User: A methionine lies amid the greasy helical surface of this target, a YbaB/EbfC family DNA-binding protein from Mycetocola. How does an 87-residue minibinder meet it?

Target: MIQDPDEVLAGIDEDVRRAERRMAAQAQLVETMGQLRGIATDRGRDITVEVDTSGAITNLKLTDRATALGGTKLAPEILRVVADARGNLQEQMLASAQELLGEDDPALGALRAEVEDHRERQERAAGFHGEGLRVDGPRLGGPRPGGPRLGDPR

Starting binder: MSSSSNLSLFLRMLPKLLKQEMKEEISEMKSKGAQLAFVELFVKSSGKEVRKKDPSISDEEFEEFKEEMEEIEEELFELIKEIYRKR

Predicted starting complex, target first:
Amino acid sequence: MIQDPDEVLAGIDEDVRRAERRMAAQAQLVETMGQLRGIATDRGRDITVEVDTSGAITNLKLTDRATALGGTKLAPEILRVVADARGNLQEQMLASAQELLGEDDPALGALRAEVEDHRERQERAAGFHGEGLRVDGPRLGGPRPGGPRLGDPR
Amino acid sequence: MSSSSNLSLFLRMLPKLLKQEMKEEISEMKSKGAQLAFVELFVKSSGKEVRKKDPSISDEEFEEFKEEMEEIEEELFELIKEIYRKR
Repeated sequence: MIQDPDEVLAGIDEDVRRAERRMAAQAQLVETMGQLRGIATDRGRDITVEVDTSGAITNLKLTDRATALGGTKLAPEILRVVADARGNLQEQMLASAQELLGEDDPALGALRAEVEDHRERQERAAGFHGEGLRVDGPRLGGPRPGGPRLGDPR
Repeated sequence: MSSSSNLSLFLRMLPKLLKQEMKEEISEMKSKGAQLAFVELFVKSSGKEVRKKDPSISDEEFEEFKEEMEEIEEELFELIKEIYRKR
């Protein structure tokens, strides 16, 4: 292969400029994905929850009617709406990933499968009885240990 | 518990999006050396950007993200080397 030094230098300079623009775009992608929020309400519109990408509850609204239920009845309903808000955010993340990757990208398939697996686990817990609601009440879920040895969440 | 958190999904989703970004840029570059350097820099900067966006990420969660990005880095290094080897 014959290399003209001027052509090599011009190619490198162009590659450097594109790389710099792509690095700036990386920051924007991280910011955009991290700004997504999930929101949910119960059927009676008595409970509204908003969560961020860390899973933290960033807003909780209750009507006076909801508060009249008493804590024993209200707490499980709040937990259900929190789970719904987190699921809605996961769907928004998938929608954003689909927009960026394209419908047929294999990575999107893997991400969809993970979200569906979370949903199936949640449905099994809810379908048997409500005892699974005590795993991680209103607090942010704790960090996971790294790696594949993750046991079931409490 | 933490296995179903939105943060966990975010941290697993982001490497896949970033991998696609790198593949697209690599396809437009003309130099093996530049492609390898770009991938290395992009992977290293991704950790900085993620930690900037969410400083509350635990060290363990961050290490999992870094490990996945390093696996992607190795995969792309081999892809680049294979492209140039057949010539």

Reply: The binder's first helix lays L9, F10 and M13 against that methionine, target M93. Its following loop and second helix run along the target helix carrying D15, R22 and Q26. Nothing here is measured: every structure and effect on binding is a model's prediction.

User: Would the substitutions L14F, K16M, A34L and K53N together be a step backward for this binder?

Reply: Yes, predicted binding worsens. F14 and L34 reach more target residues, but N53 loses the lysine's salt bridge to target E31. The binder also shifts, breaking hydrogen bonds to target Q90 and T53. No single substitution can be blamed.

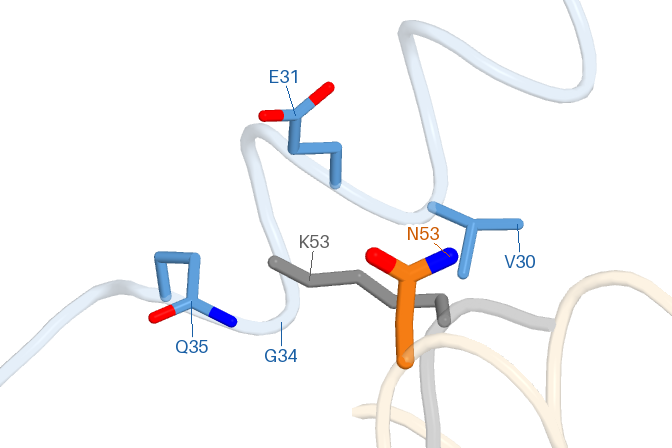
K53N near target V30, E31, G34 and Q35, with the old side chain gray, the new one orange and target residues blue. Each close-up shows one of several predicted models, with close polar atoms joined by dashes; the text follows the consensus of the predictions, so the two can differ.

User: Comment on whether L9F favours or disfavours binding.

Reply: It is predicted to disfavour it. L9 rests against target Q90, M93 and V115. Phenylalanine is also hydrophobic, but in this background the model cannot place the binder reliably, leaving the cause unclear.

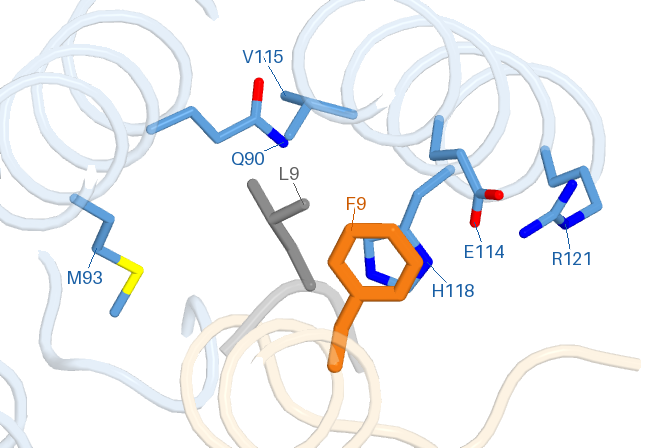
L9F with target Q90, M93, V115 and H118.

User: What does S31K do to affinity?

Reply: It lowers predicted affinity sharply. The loop's S31 only grazes target D15. Lysine might seem a natural partner for that acid, but no dependable pose emerges to explain the loss.

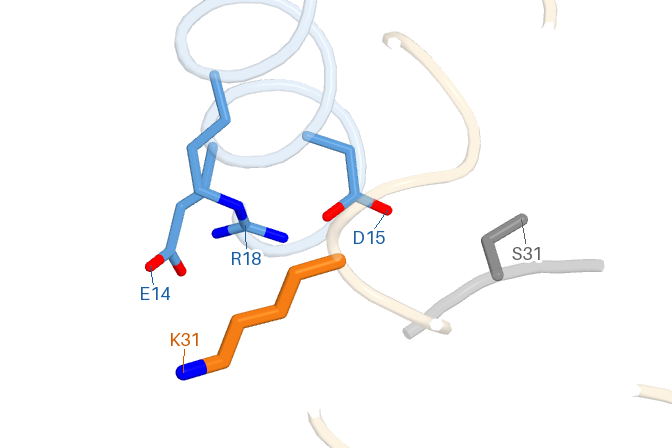
S31K overlaid on the earlier pose, with target E14, D15 and R18.

User: Is S3N, L7Y, E21A and F38S an upgrade over the starting design?

Reply: No, it's a predicted downgrade, with an uncertain pose. The set removes E21's salt bridge to target R22 and the F38 ring that covers target A19 and R22. Either loss might matter, as might the other substitutions.

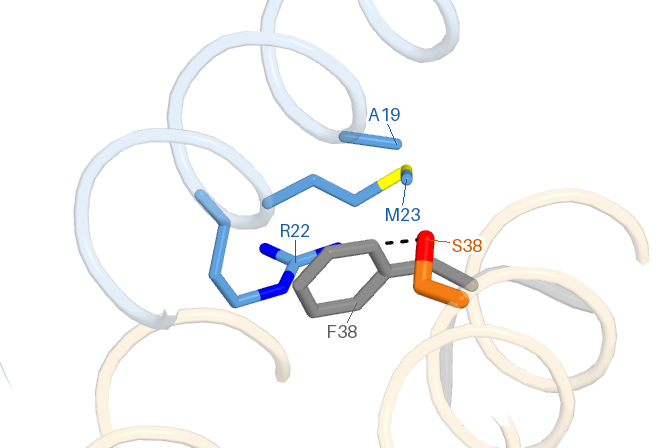
F38S with target A19, R22 and M23.

User: Tell me if S8R compromises binding.

Reply: It doesn't; it greatly strengthens predicted binding, and this becomes the current lead. S8 has no stable partner, whereas the longer arginine reaches target H118. Binder F10 also gains target T53, and binder L41 gains target M23, though some polar links vanish. Extending the interface plausibly helps.

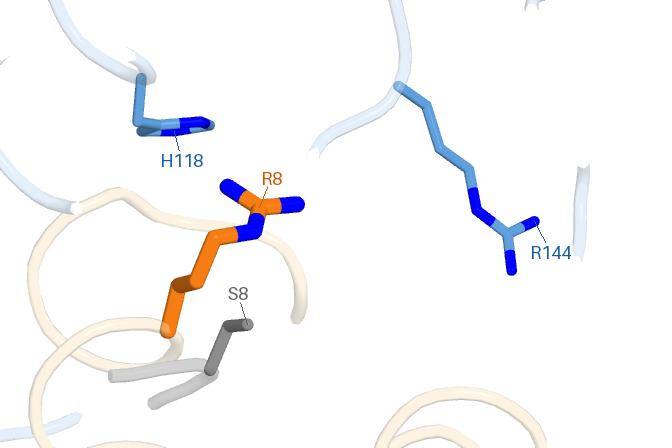
S8R with target H118 and R144.

User: Would R8A then be a step backward?

Reply: Yes, predicted binding worsens greatly. Alanine cannot reach target H118, and new loop contacts with target D15 don't compensate. With serine also faring poorly, reach or positive charge seems useful here.

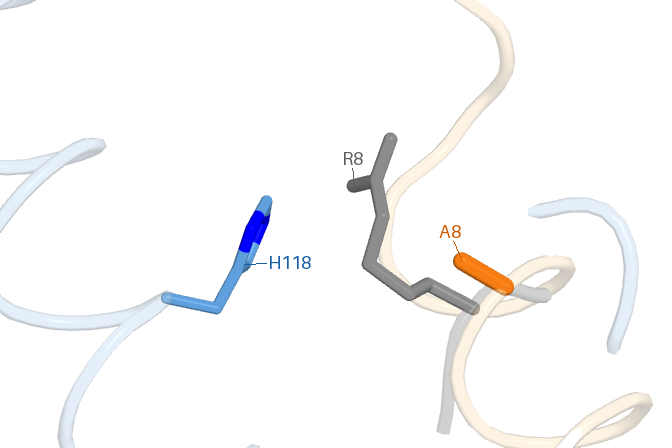
R8A with target H118.

User: Comment on whether N6S, F10M, S45L and S46H together favour binding.

Reply: They strongly disfavour it in the prediction. S6 trades asparagine's hydrogen bond to the target R86 backbone for one to target Q90. M10 keeps target M33 and M93 but leaves G34 and T53. H46 replaces S45 in bonding to target Q26. The binder shifts and its R12 loses a salt bridge to target E114, suggesting the new contacts make a poorer arrangement overall.

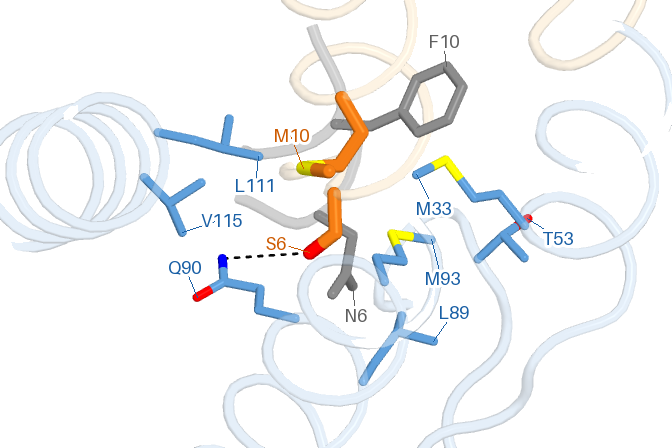
N6S and F10M with target M33, T53, Q90 and M93.

User: What does E25T do to affinity?

Reply: Nothing meaningful; predicted affinity holds steady, and the current lead keeps E25. Threonine swaps the salt bridge to target R22 for a hydrogen bond, while binder E21 forms its own bridge to R22. Neighbouring acids can apparently cover for each other.

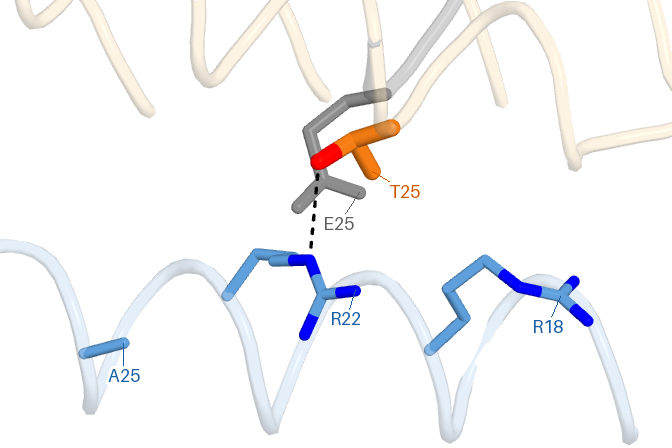
E25T with target R18, R22 and A25.

User: Is L7M an upgrade over the current lead?

Reply: No, it's a computed downgrade. Both residues touch target S54 and hydrogen-bond, backbone to backbone, with target T53. Binder F10 loses its contact with T53, but salt bridges appear elsewhere, so the contacts don't clearly explain the result.

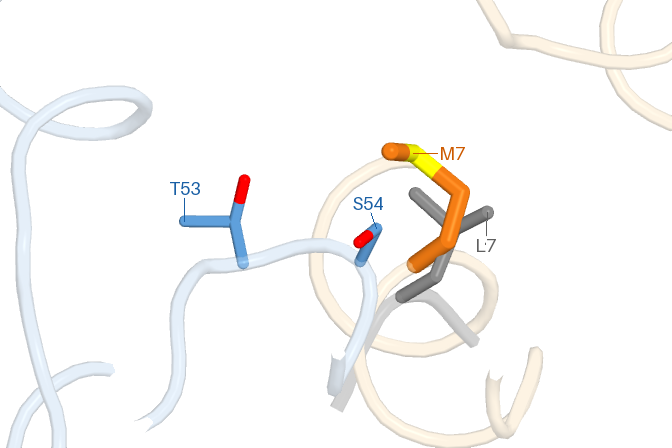
L7M with target T53 and S54.

User: Tell me if L7T, M13Y, E25W and F38Y compromise binding.

Reply: Yes, predicted binding is badly compromised, and the pose is unresolved. M13 normally nestles among target M33, M93, A97 and L111, where a rigid, polar-tipped tyrosine may fit badly. W25 also gives up the charge facing target R22. This round cannot separate the causes.

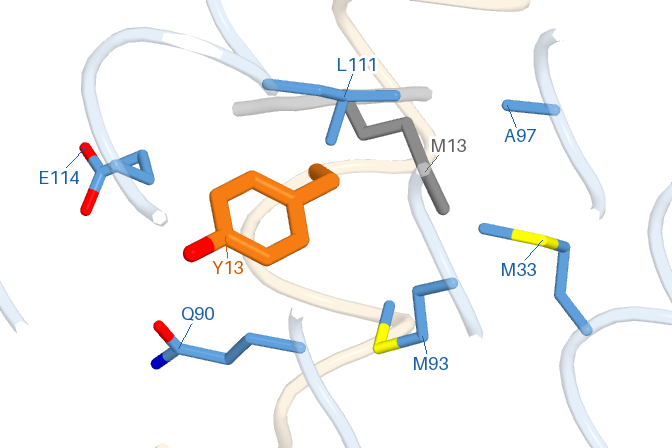
M13Y with target M33, M93, A97 and L111.

User: Would S46A be a step backward?

Reply: No, in the prediction it's more like standing still. Both side chains merely brush target Q26, so the hydroxyl seems dispensable. The current lead keeps its serine.

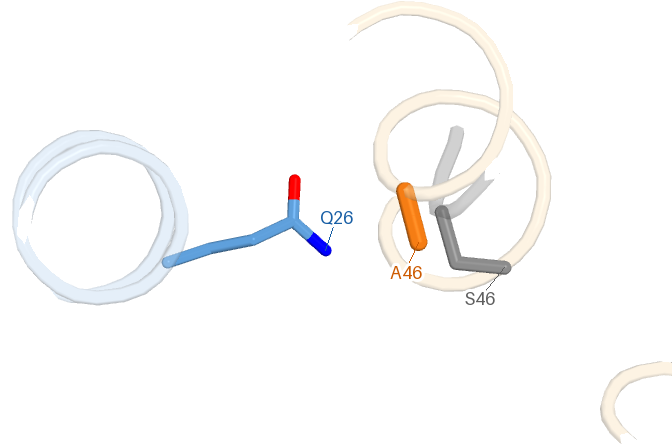
S46A with target Q26.

User: Comment on whether L9H, M13K, E21A and K53A together favour binding.

Reply: They are predicted to disfavour it. The binder shifts, and H9 and K13 leave the hydrophobic patch around target M93, with H9 hydrogen-bonding to target E114 instead. A21 meets target P106, and A53 loses the bridge to target E31. Polar side chains probably suit that patch poorly.

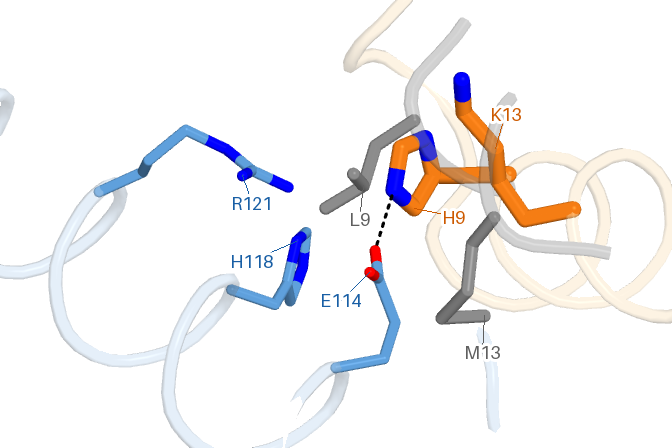
L9H and M13K near target E114, H118 and R121, with the old binder overlaid on the new pose.

User: What does L9H alone do to affinity?

Reply: It lowers predicted affinity steeply. Leucine fits against target Q90, M93, L94 and V115, whereas histidine yields no trustworthy pose. Burying a polar ring there is probably costly, though why it fares worse alone than in the previous combination is unexplained.

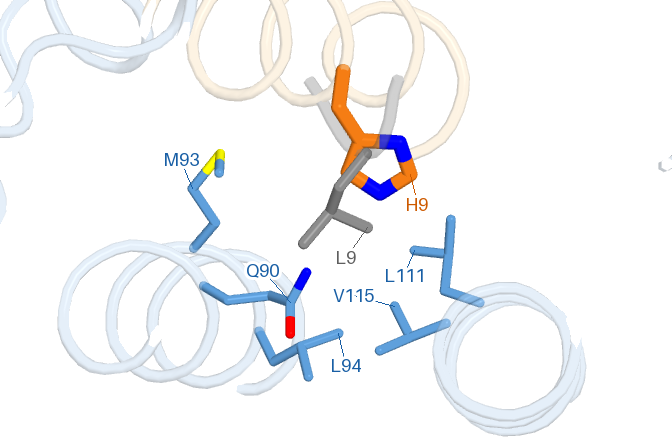
L9H overlaid on the earlier pose, with target Q90, M93, L94 and V115.

User: Is S31Y an upgrade over the current lead?

Reply: Yes, it's a predicted upgrade, and it is carried forward alongside R8. Serine has no lasting contact here. Tyrosine lies against target V8, G11 and I12, while its backbone hydrogen-bonds to target D15. Glycine leaves a flat spot on a helix, which likely suits a ring better than the charged lysine tried earlier.

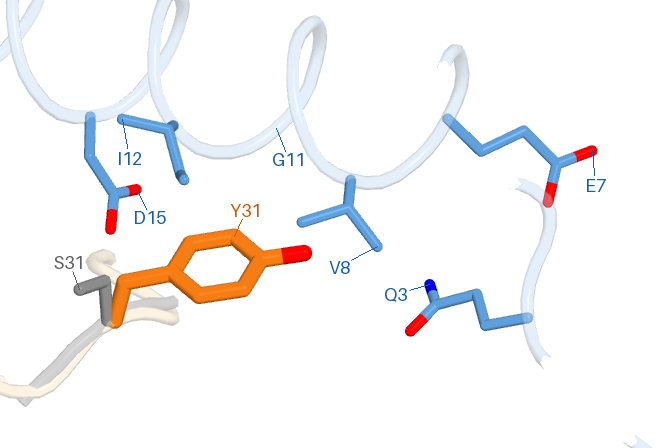
S31Y with target V8, G11, I12 and D15, the old binder overlaid on the new pose.

User: Tell me if L14E compromises binding.

Reply: Yes, the model has it severely compromised and finds no convincing pose. L14 leans on target V30, and a carboxylate there would probably shed water without gaining a charged partner.

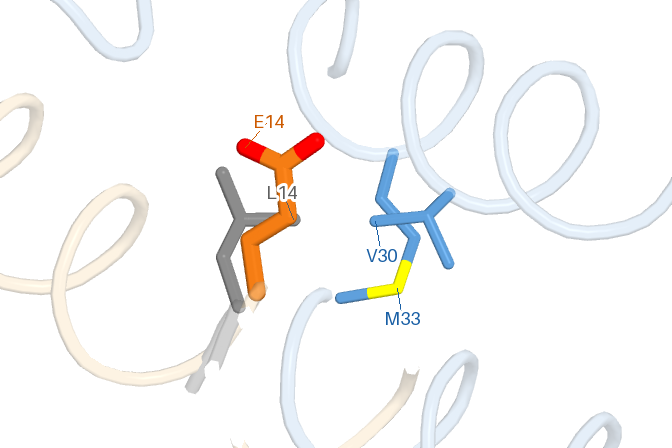
L14E with target V30 and M33.

User: Would S3A, L9F, K53R and D54Y together be a step backward?

Reply: No, they are a predicted step forward, and all enter the current lead. A3 now touches target G55. F9 keeps leucine's partners and adds target L111 and E114. R53 retains the bridge to target E31 and bonds to the target G34 backbone, despite nearing the like-charged target R37. Where D54 only skims target S54, Y54 rests on it and hydrogen-bonds to target T53. Binder R8 leaves target H118, which binder M1 now contacts.

The credit can't be divided. Since L9F alone hurts the starting design in the prediction, it may depend on its surroundings, or the other substitutions may outweigh it.

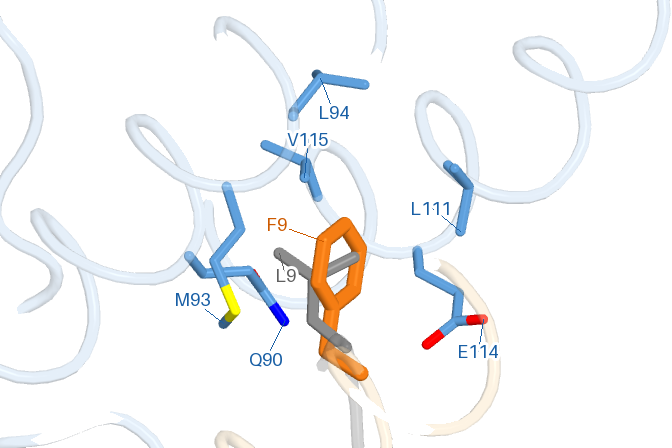
L9F with target Q90, M93, L94, L111, E114 and V115.

User: Comment on whether N6L, Q20E, E25D and Y31F together favour binding.

Reply: They heavily disfavour predicted binding and leave the pose in doubt. L6 cannot make asparagine's hydrogen bond to the target R86 backbone, and E20 puts charge where glutamine meets target L101. D25 shortens the reach toward target R18 and R22, and F31 drops a hydroxyl. Any of these could contribute.

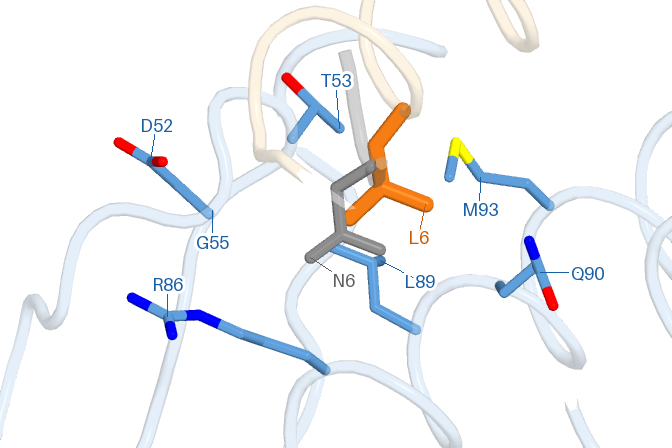
N6L overlaid on the earlier pose, with target G55, R86, L89 and Q90.

User: Which design comes out best overall?

Reply: The one carrying S3A, S8R, L9F, S31Y, K53R and D54Y. It is predicted to bind far better than the start, with a confidently modelled interface.

Final binder: MSASSNLRFFLRMLPKLLKQEMKEEISEMKYKGAQLAFVELFVKSSGKEVRKRYPSISDEEFEEFKEEMEEIEEELFELIKEIYRKR

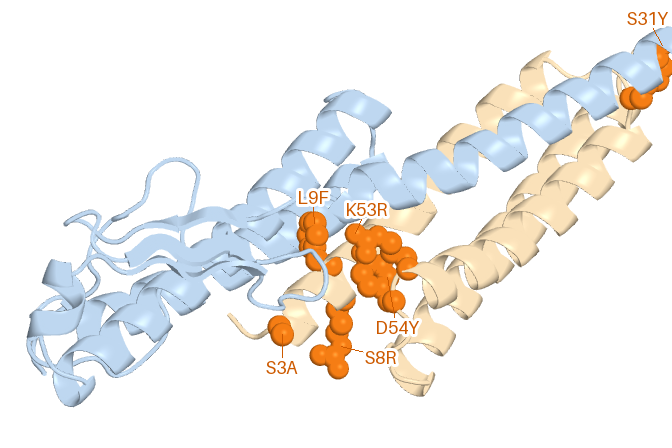
The final complex, with the target pale blue, the binder pale orange and side chains differing from the start as orange spheres.

User: So what does this target want from a binder?

Reply: The predictions favour a hydrophobic stripe of binder F9 or L9, F10, M13, L14 and L17 against target V30, M33, M93 and their neighbours. At its edges, they favour arginine at binder position 8 and tyrosine at 31, the latter over target V8, G11 and I12.

The best design also keeps binder N6 bonded to the target R86 backbone, F38 and F42 over target R22, acids facing target R18 and R22, and R12 and R53 paired with target E114 and E31. Binder Y54 adds contact with target T53. Support for these comes mostly from modelled contacts or combined substitutions. Binder positions 25 and 46 tolerate threonine and alanine, respectively.

The predictions argue against polar or charged residues in the stripe, particularly at binder positions 9 and 14, and against methionine at 7, serine or alanine at 8, and lysine at 31.